# Shaping a minibinder against a bacterial alcohol dehydrogenase

The target is an alcohol dehydrogenase from Pseudomonadota.

Target sequence: MVMNVKGYAALAVKEDLVPHSFVRRDPREDDVVIDILYSGVCHSDIHNAYNDWGGAKYPMVPGHEIIGRVVHVGKSVTKFNVGDLAGVGCMVDSCQHCSACEQGLEQYCVEGNTLTYNDIDRHDGLPTFGGYSDKIVVTEKFCGEGS

Starting binder sequence: GLRRERRLQRRIVRDVVRLLRERFGDRVEIDASAFRDSEGLEVVVFIKPRKGSDVRIDPYKVYEYLMRRLERYRINLHLFVGN

A model of the two together, with the target as the first chain:
């Protein structure tokens, strides 16, 4: 089962963002679902859409400064309740069992972290898509509390 | 001094709102603020379509528009675009 999501994507290098529908995984027991209220714009999103650094995958849904409201919590979630504000940054996952992850240094995950967009979801193998969309599924460990 | 700095910040906020109103009219909701910190003059802007509006806000084009028109102020722009 998957969630249907609406957002905006660059469909090819240096193209403007256009409406784009896609899917995200259903939430797991440690995931939250966040209705996105705002996504921040930063210069790196522009560079990624233009493939200035290489490795761009299309369709691309940018945005990694996400602010939204939790609308669903998995049964193992303890950090959030439905209705809470939450933020999502540039990473959405990691292996969560290597030395770096156990120390809270997930940016140094030995197996590699998972980026909020332009990457591959480690749970279902589908592309990751960012904050220029209406909702996102993220494990609670990678969500910031109420700002 | 401090009074002069606060006047500058208020002027920048007014200019941001004016520029976005020129581009989008009343079809958007705008919140803007400015403050100075150790990294410089921070300007935070939230913009989204007003309820019932079908206006589209292109995040990249709005970012570039504001940075170009406000370049004399030498700001750090933090633009947040909603749905």
């Amino acid at each position: 089962m998957v969630m249907n999501v609406k957002g905006y994507a660059a469909l090819a290098v240096k193209e403007d963002l256009v409406p784009h529908s896609f899917v995200r995984r259903d939430p797991r027991e440690d995931d939250v679902v966040i209705d996105i209220l705002y996504s921040g714009v930063c210069h790196s999103d522009i560079h990624n859409a233009y493939n200035d650094w290489g490795g761009a995958k299309y369709p691309m849904v940018p945005g990694h400064e996400i602010i939204g409201r939790v609308v669903h919590v998995g049964k193992s979630v303890t950090k959030f309740n439905v209705g809470d504000l939450a933020g999502v940054g540039c990473m959405v996952d990691s292996c969560q069992h290597c030395s770096a992850c156990e120390q809270g240094l997930e940016q140094y995950c030995v197996e590699g972290n998972t980026l909020t967009y332009n990457d591959i979801d480690r749970h279902d193998g589908l592309p990751t898509f960012g904050g220029y969309s209406d909702k996102i599924v993220v494990t609670e460990k990678f969500c910031g509390e109420g700002s | 001094g401090l009074r002069r700095e606060r006047r500058l910040q208020r002027r920048i906020v007014r200019d941001v709102v004016r520029l976005l109103r020129e581009r989008f009219g009343d079809r958007v909701e705008i919140d803007a603020s400015a403050f100075r910190d150790s990294e410089g003059l921070e300007v935070v802007v939230f913009i989204k379509p007003r309820k019932g509006s079908d206006v589209r806000i292109d995040p990249y084009k709005v970012y570039e528009y504001l940075m170009r028109r406000l370049e004399r102020y030498r700001i750090n722009l933090h633009l947040f675009v909603g749905n």

All complexes here are modeled, and all binding outcomes are predictions from those models rather than measurements.

## The second helix and its neighbors

Round 1 makes the substitutions P59K/E64Q in the binder's second helix. P59 rests against target L17 and Y132, while E64 only grazes target H43 and I46. The variant is predicted to be a weaker binder than the parent sequence, and it has no reliable modeled pose. A charged lysine may suit proline's largely nonpolar surroundings poorly, although E64Q could also contribute.

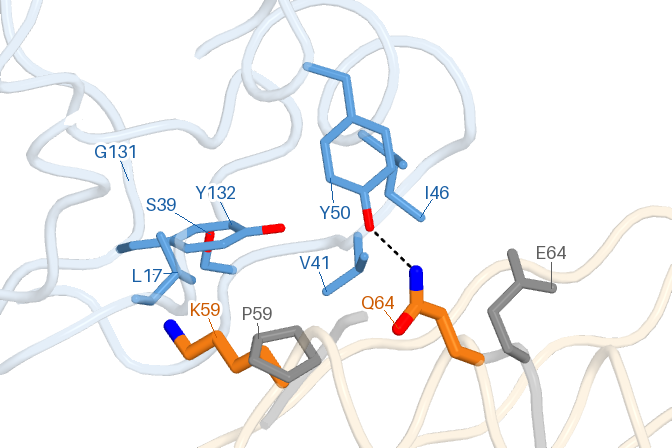
P59K/E64Q near target L17, V41, I46 and Y132, with old side chains gray, new ones orange and target residues blue. In every panel, a dashed line is a polar contact in that particular model; the description keeps to bonds found in a majority of the models.

Round 2 tests R56H/Y60R/E64V/F80Q. Besides the peripheral E64, it replaces R56, which touches target Y8 and hydrogen-bonds to the L17 backbone, and F80, which lies on target Y38, G40 and I67. Binder Y60 contacts target L17, D45, I46, A49, P62 and Y132, and hydrogen-bonds to the D45 backbone. Checked in silico, the set looks like a downgrade in binding. No dependable complex emerges, perhaps because polar side chains replace two packed rings.

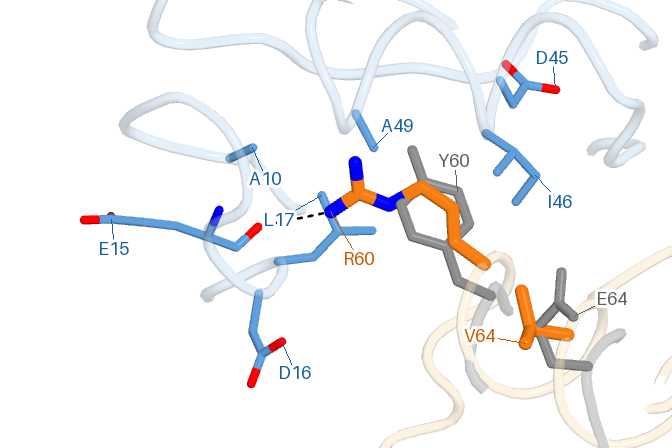
Y60R/E64V near target L17, D45, I46 and A49.

Round 3 introduces K61G/Y63F/E64N/G82S. Binder K61 forms a salt bridge with target D16, Y63 leans on target V41, and G82, like E64, lies at the fringe, near target L37 and Y38. Per the model, the combination probably impairs recognition of the target. Its placement is uncertain. Glycine cannot form the salt bridge and tends to destabilize helices, but its effect is not isolated.

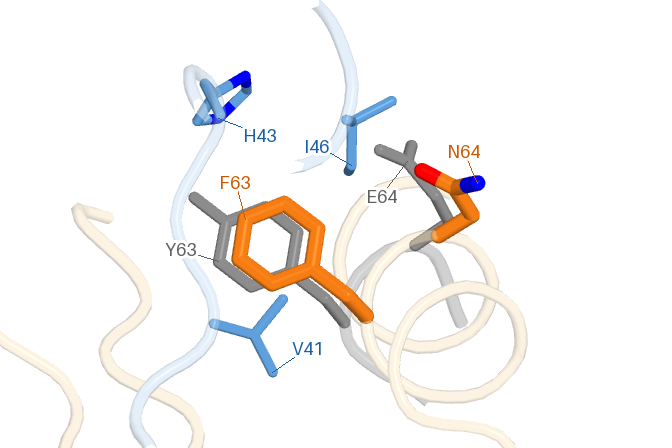
Y63F/E64N beside target V41, H43 and I46.

Round 4 makes I47V in the binder's second strand, where isoleucine just brushes target Y38. The variant is predicted to bind about as well as the parent sequence and is not retained. Valine keeps the faint contact and is also a β-branched strand former, so the missing carbon probably matters little.

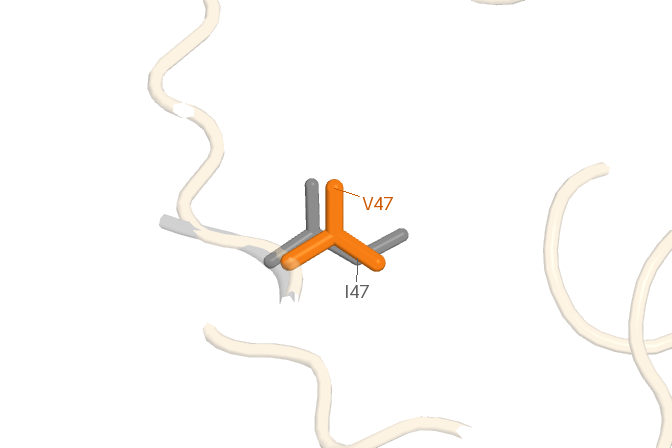
I47V, with no target residue close enough to be drawn.

Round 5 applies P59D alone, replacing the proline that meets target L17 and Y132. In silico, this looks like a large downgrade in binding, with no trustworthy pose. A carboxylate is costly to bury against leucine and an aromatic ring, so the site probably prefers an uncharged residue. Proline's rigidity may also help shape the start of the helix.

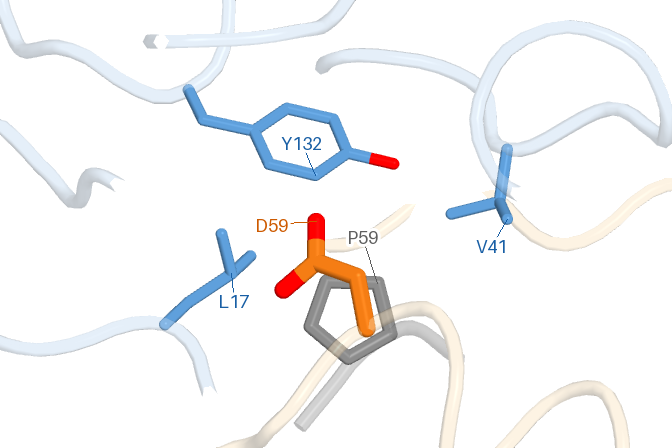
P59D beside target L17, V41 and Y132.

Round 6 combines Q9L/I47V/Y63E/I75P. Binder Q9 and I75 have no lasting target contact, I47 skims target Y38, and Y63 rests on target V41. According to the model, the set probably impairs recognition severely, and no convincing complex forms. I47V was neutral alone, so suspicion falls on the others: glutamate puts charge beside a nonpolar side chain, and proline could distort the binder's loop.

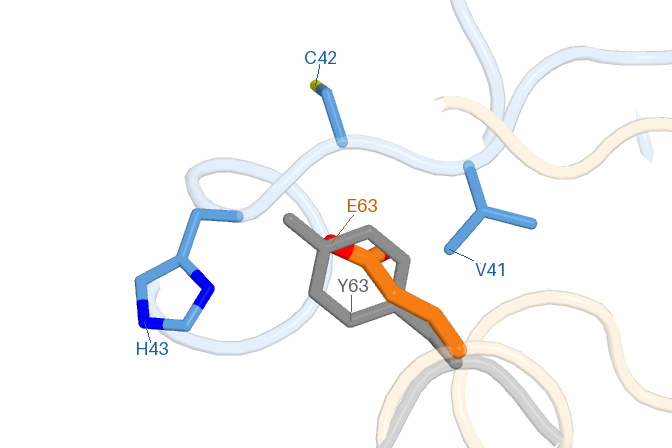
Y63E near target V41, C42 and H43, with the variant laid onto the earlier design's pose.

## The strands and the C-terminus

Round 7 tests R6L/Q9V/K48R/N83Q. Binder R6 and Q9 make no steady contact, K48 lies along target Y38, and N83 hydrogen-bonds to the backbone of target S133. The variant's predicted binding is essentially that of the parent sequence, which stays in place. Binder R48 keeps the Y38 contact and adds a hydrogen bond to the target L37 backbone, while Q83 trades its bond for packing on target Y8 and S133. These changes may cancel, or each may be minor.

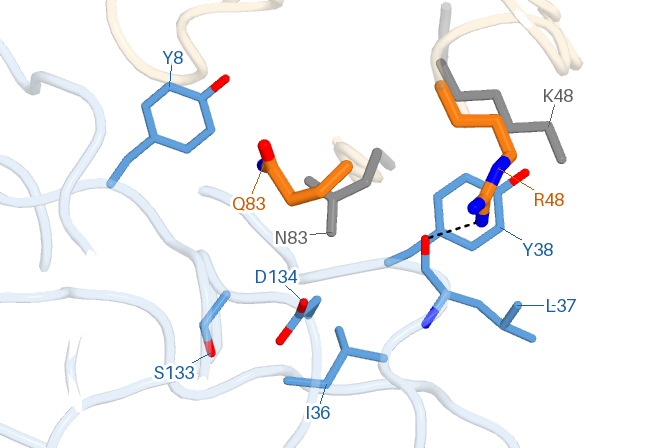
N83Q/K48R near target Y8, L37, Y38 and S133.

Round 8 makes F46A/R56Y/P59V/V81H. Binder F46 covers target Y38 and I67, R56 meets target Y8 and L17, P59 meets target L17 and Y132, and V81 pairs backbone to backbone with target S39. Checked computationally, the set looks like a binding downgrade. The pose is unresolved, so no single cause can be identified, although alanine plainly offers less nonpolar surface than phenylalanine.

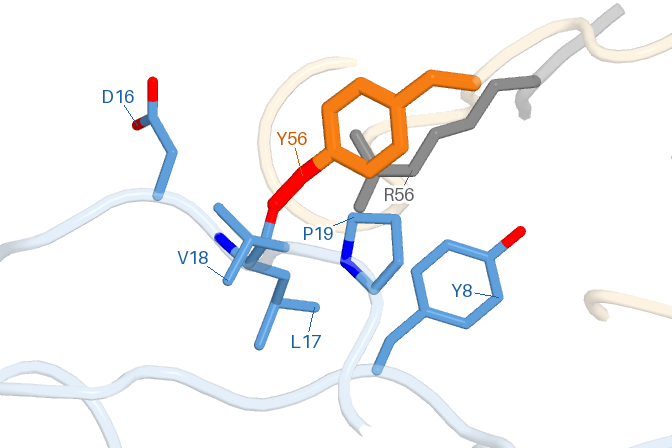
R56Y near target Y8, D16, L17 and P19.

Round 9 introduces G82M, where the binder's third strand passes lightly over target L37 and Y38. Per the model, it probably impairs recognition, and the binder has no well-defined placement. Glycine may leave room for the chains to approach, or allow a backbone shape that other residues resist. Either would also fit the earlier set containing G82S.

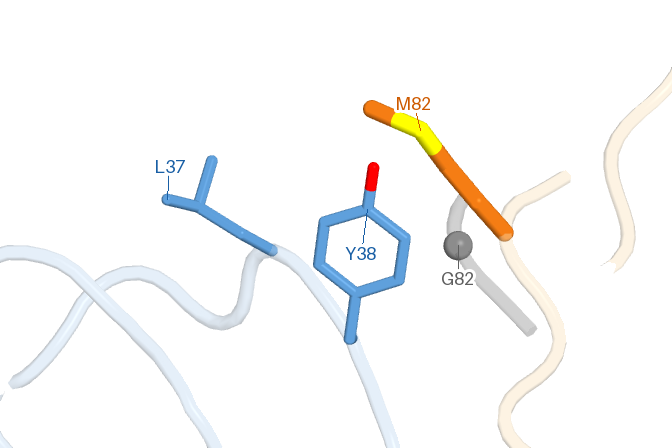
G82M beside target L37 and Y38.

Round 10 pairs R56W/F80Y. Binder R56 touches target Y8 and bonds to the L17 backbone, and F80 sits on target Y38, G40 and I67. The variant is predicted to be a stronger binder and becomes the parent sequence. Binder W56 packs against target Y8 without the hydrogen bond, while Y80 keeps phenylalanine's partners. The broad indole may make a better packing surface, but neither substitution is tested alone.

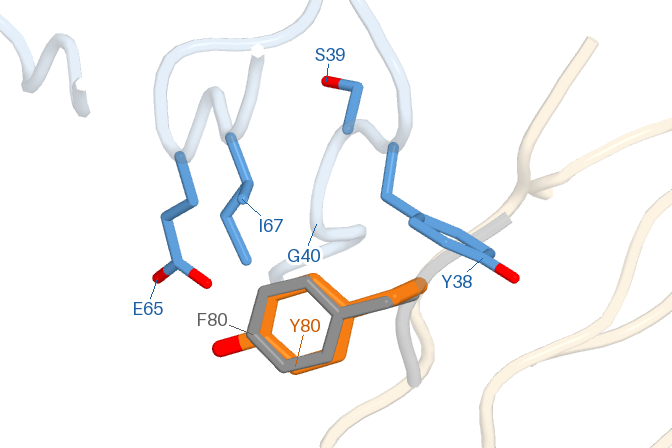
F80Y near target Y38, G40, E65 and I67.

Round 11 tries N83R, replacing the terminal asparagine that bonds to the backbone of target S133. In silico, the effect on binding looks like a wash, and N83 stays. Arginine gives up that bond and lies against target D134. Together with round 7, this suggests that the chain end accepts several polar side chains.

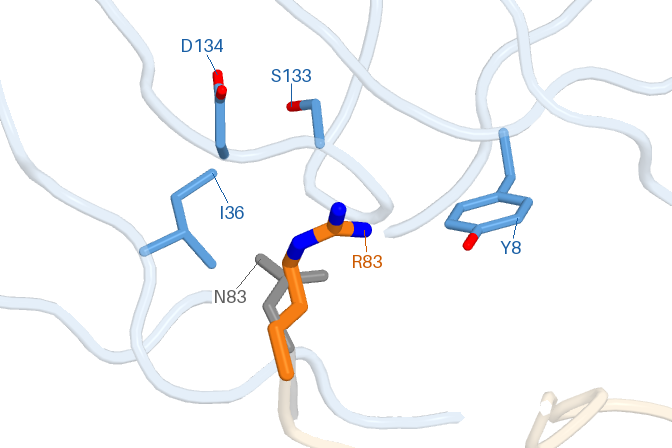
N83R near target Y8, I36, S133 and D134.

## The surface around target L17, V41 and I46

Round 12 makes Y63V/L79I. Binder Y63 now contacts target V41 and I46, while L79 both packs against target V41 and pairs with its backbone. The model suggests that the pair probably impairs recognition. Binder V63 keeps its partners, but I79 retains only the backbone bond. Elsewhere, binder F46 gains contact with target I67 and Y60 loses target Y132. Branching close to the backbone may leave isoleucine less able to reach the target, and valine is a poor helix former; either could matter.

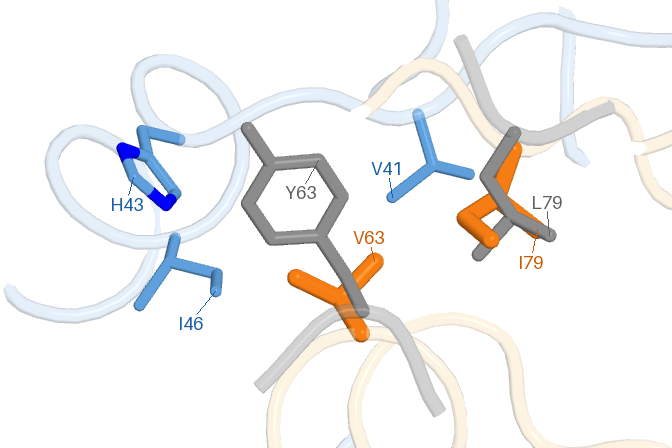
L79I/Y63V beside target V41, H43 and I46.

Round 13 tests Y60L. The binder's tyrosine spans target L17, D45, I46, A49 and Y132 and hydrogen-bonds to the D45 backbone. The Y60L variant is predicted to be a far stronger binder than the parent sequence and is carried forward. Leucine touches only target L17, D45 and Y132 and makes no such bond, so the contacts alone do not explain the gain. A smaller, helix-favoring side chain may fit with less strain and avoid burying a hydroxyl.

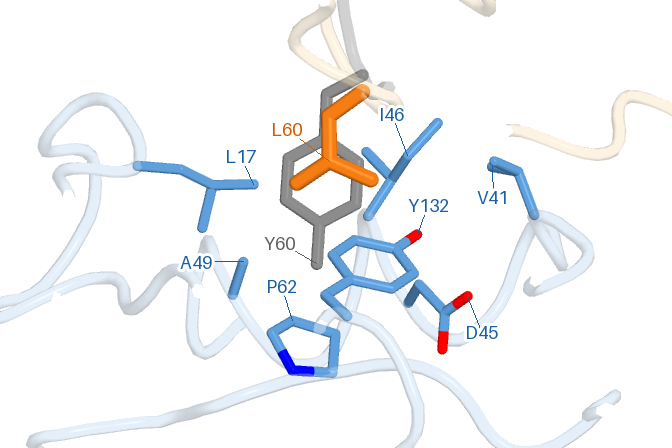
Y60L among target L17, D45, I46, A49 and Y132.

Round 14 makes L60Y/Y63F, replacing the leucine on target L17, D45 and Y132 and the tyrosine on target V41 and I46. Checked in silico, this looks like a major downgrade in binding. Binder Y60 recovers its wider contacts and hydrogen bond, and F63 keeps the same partners. Given round 13, restoring tyrosine is the likely cause, though Y63F may contribute. A more extensive set of contacts need not mean a better fit.

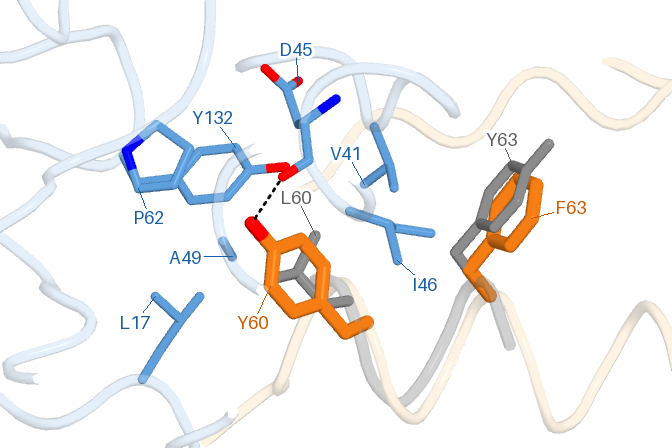
L60Y/Y63F near target L17, V41, D45, I46 and Y132.

Round 15 combines S33D/I47V/E64S/L77F. Binder S33 and L77 have no persistent target contact, I47 grazes target Y38, and E64 now hydrogen-bonds to target Y50. Per the model, the set probably enhances recognition, and it becomes the parent sequence. Binder S64 loses that bond and only brushes target I46, while the others gain no contacts. The interface offers no clear explanation; effects on the binder's own fold are possible.

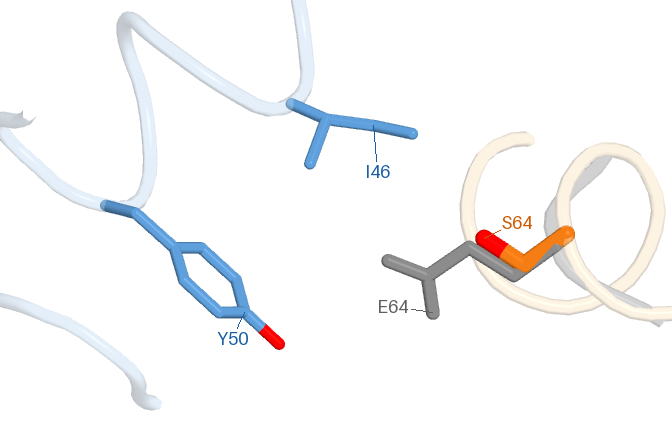
E64S near target I46 and Y50.

## The loop before the second helix

Round 16 tests W56R/D58N/Y63D/Y80F. Binder W56 now packs on target Y8 and L17, and D58 skims target L17. Binder Y63 covers target V41 and I46, and Y80 lies on target Y38, G40 and I67. The variant is predicted to be a weaker binder than the parent sequence.

Binder R56 shifts to target P19, D63 loses target I46, and F80 keeps its partners. New contacts appear, including those from binder I57, N58 and P59 to target Y8 and a hydrogen bond from N58 to the target L17 backbone. They apparently cannot offset undoing round 10 and placing a charge beside target V41.

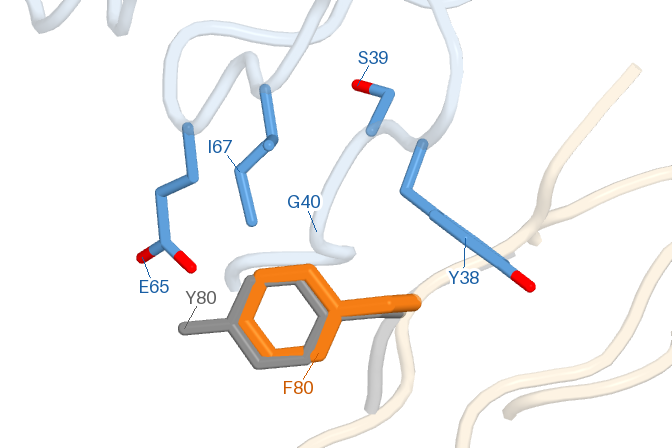
Y80F near target Y38, G40, E65 and I67.

Round 17 makes W56F/D58K/Y63W/L79V. Binder W56 rests on target Y8 and L17, D58 lies at the edge of target L17, and Y63 and L79 both contact target V41. In silico, the set looks like a steep downgrade in binding, with no credible pose. Enlarging one side chain beside that valine while shortening the other may spoil the fit, but the loop substitutions could equally be responsible.

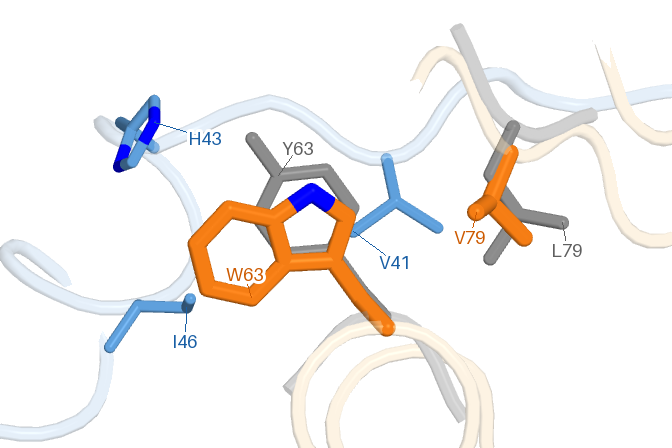
Y63W/L79V beside target V41, H43 and I46.

## What the target asks of a binder

The best design comes from round 15 and carries S33D/I47V/R56W/Y60L/E64S/L77F/F80Y. It is predicted to bind far better than the starting sequence, with a confidently modeled interface.

Final binder sequence: GLRRERRLQRRIVRDVVRLLRERFGDRVEIDADAFRDSEGLEVVVFVKPRKGSDVWIDPLKVYSYLMRRLERYRINFHLYVGN

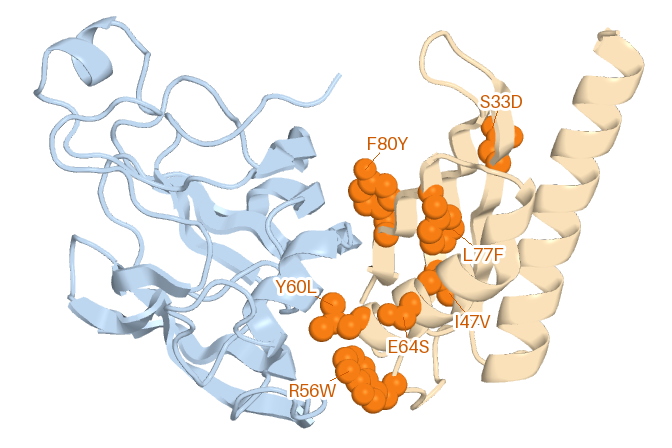
The whole final complex, with the target pale blue, the binder pale orange and side chains that differ from the start as orange spheres.

The predictions favor a strand that pairs with the target's backbone, joining binder L79 to target V41, V81 to target S39 and N83 to target L37. Around it, binder F46, K48 and Y80 cover target Y38, with the Y80 ring also reaching target G40 and I67. Glycine is favored at binder position 82, whereas position 83 appears to tolerate different polar residues.

On the helix, the predictions favor compact nonpolar side chains facing target L17 and Y132: proline at binder position 59 and, most clearly, leucine rather than tyrosine at 60. Binder K61 supplies a positive charge for target D16, Y63 covers target V41 and I46, and W56 packs on target Y8 and L17. Support for these three comes only from modeled contacts and grouped substitutions.

The clearest things to avoid are aspartate at binder position 59, tyrosine at 60 and a bulky residue at 82. Variants with acidic residues at 63 or β-branched residues at 79 also fare worse, though always alongside other changes. Overall, the predictions favor well-fitted nonpolar packing around the paired strand over additional side-chain hydrogen bonds.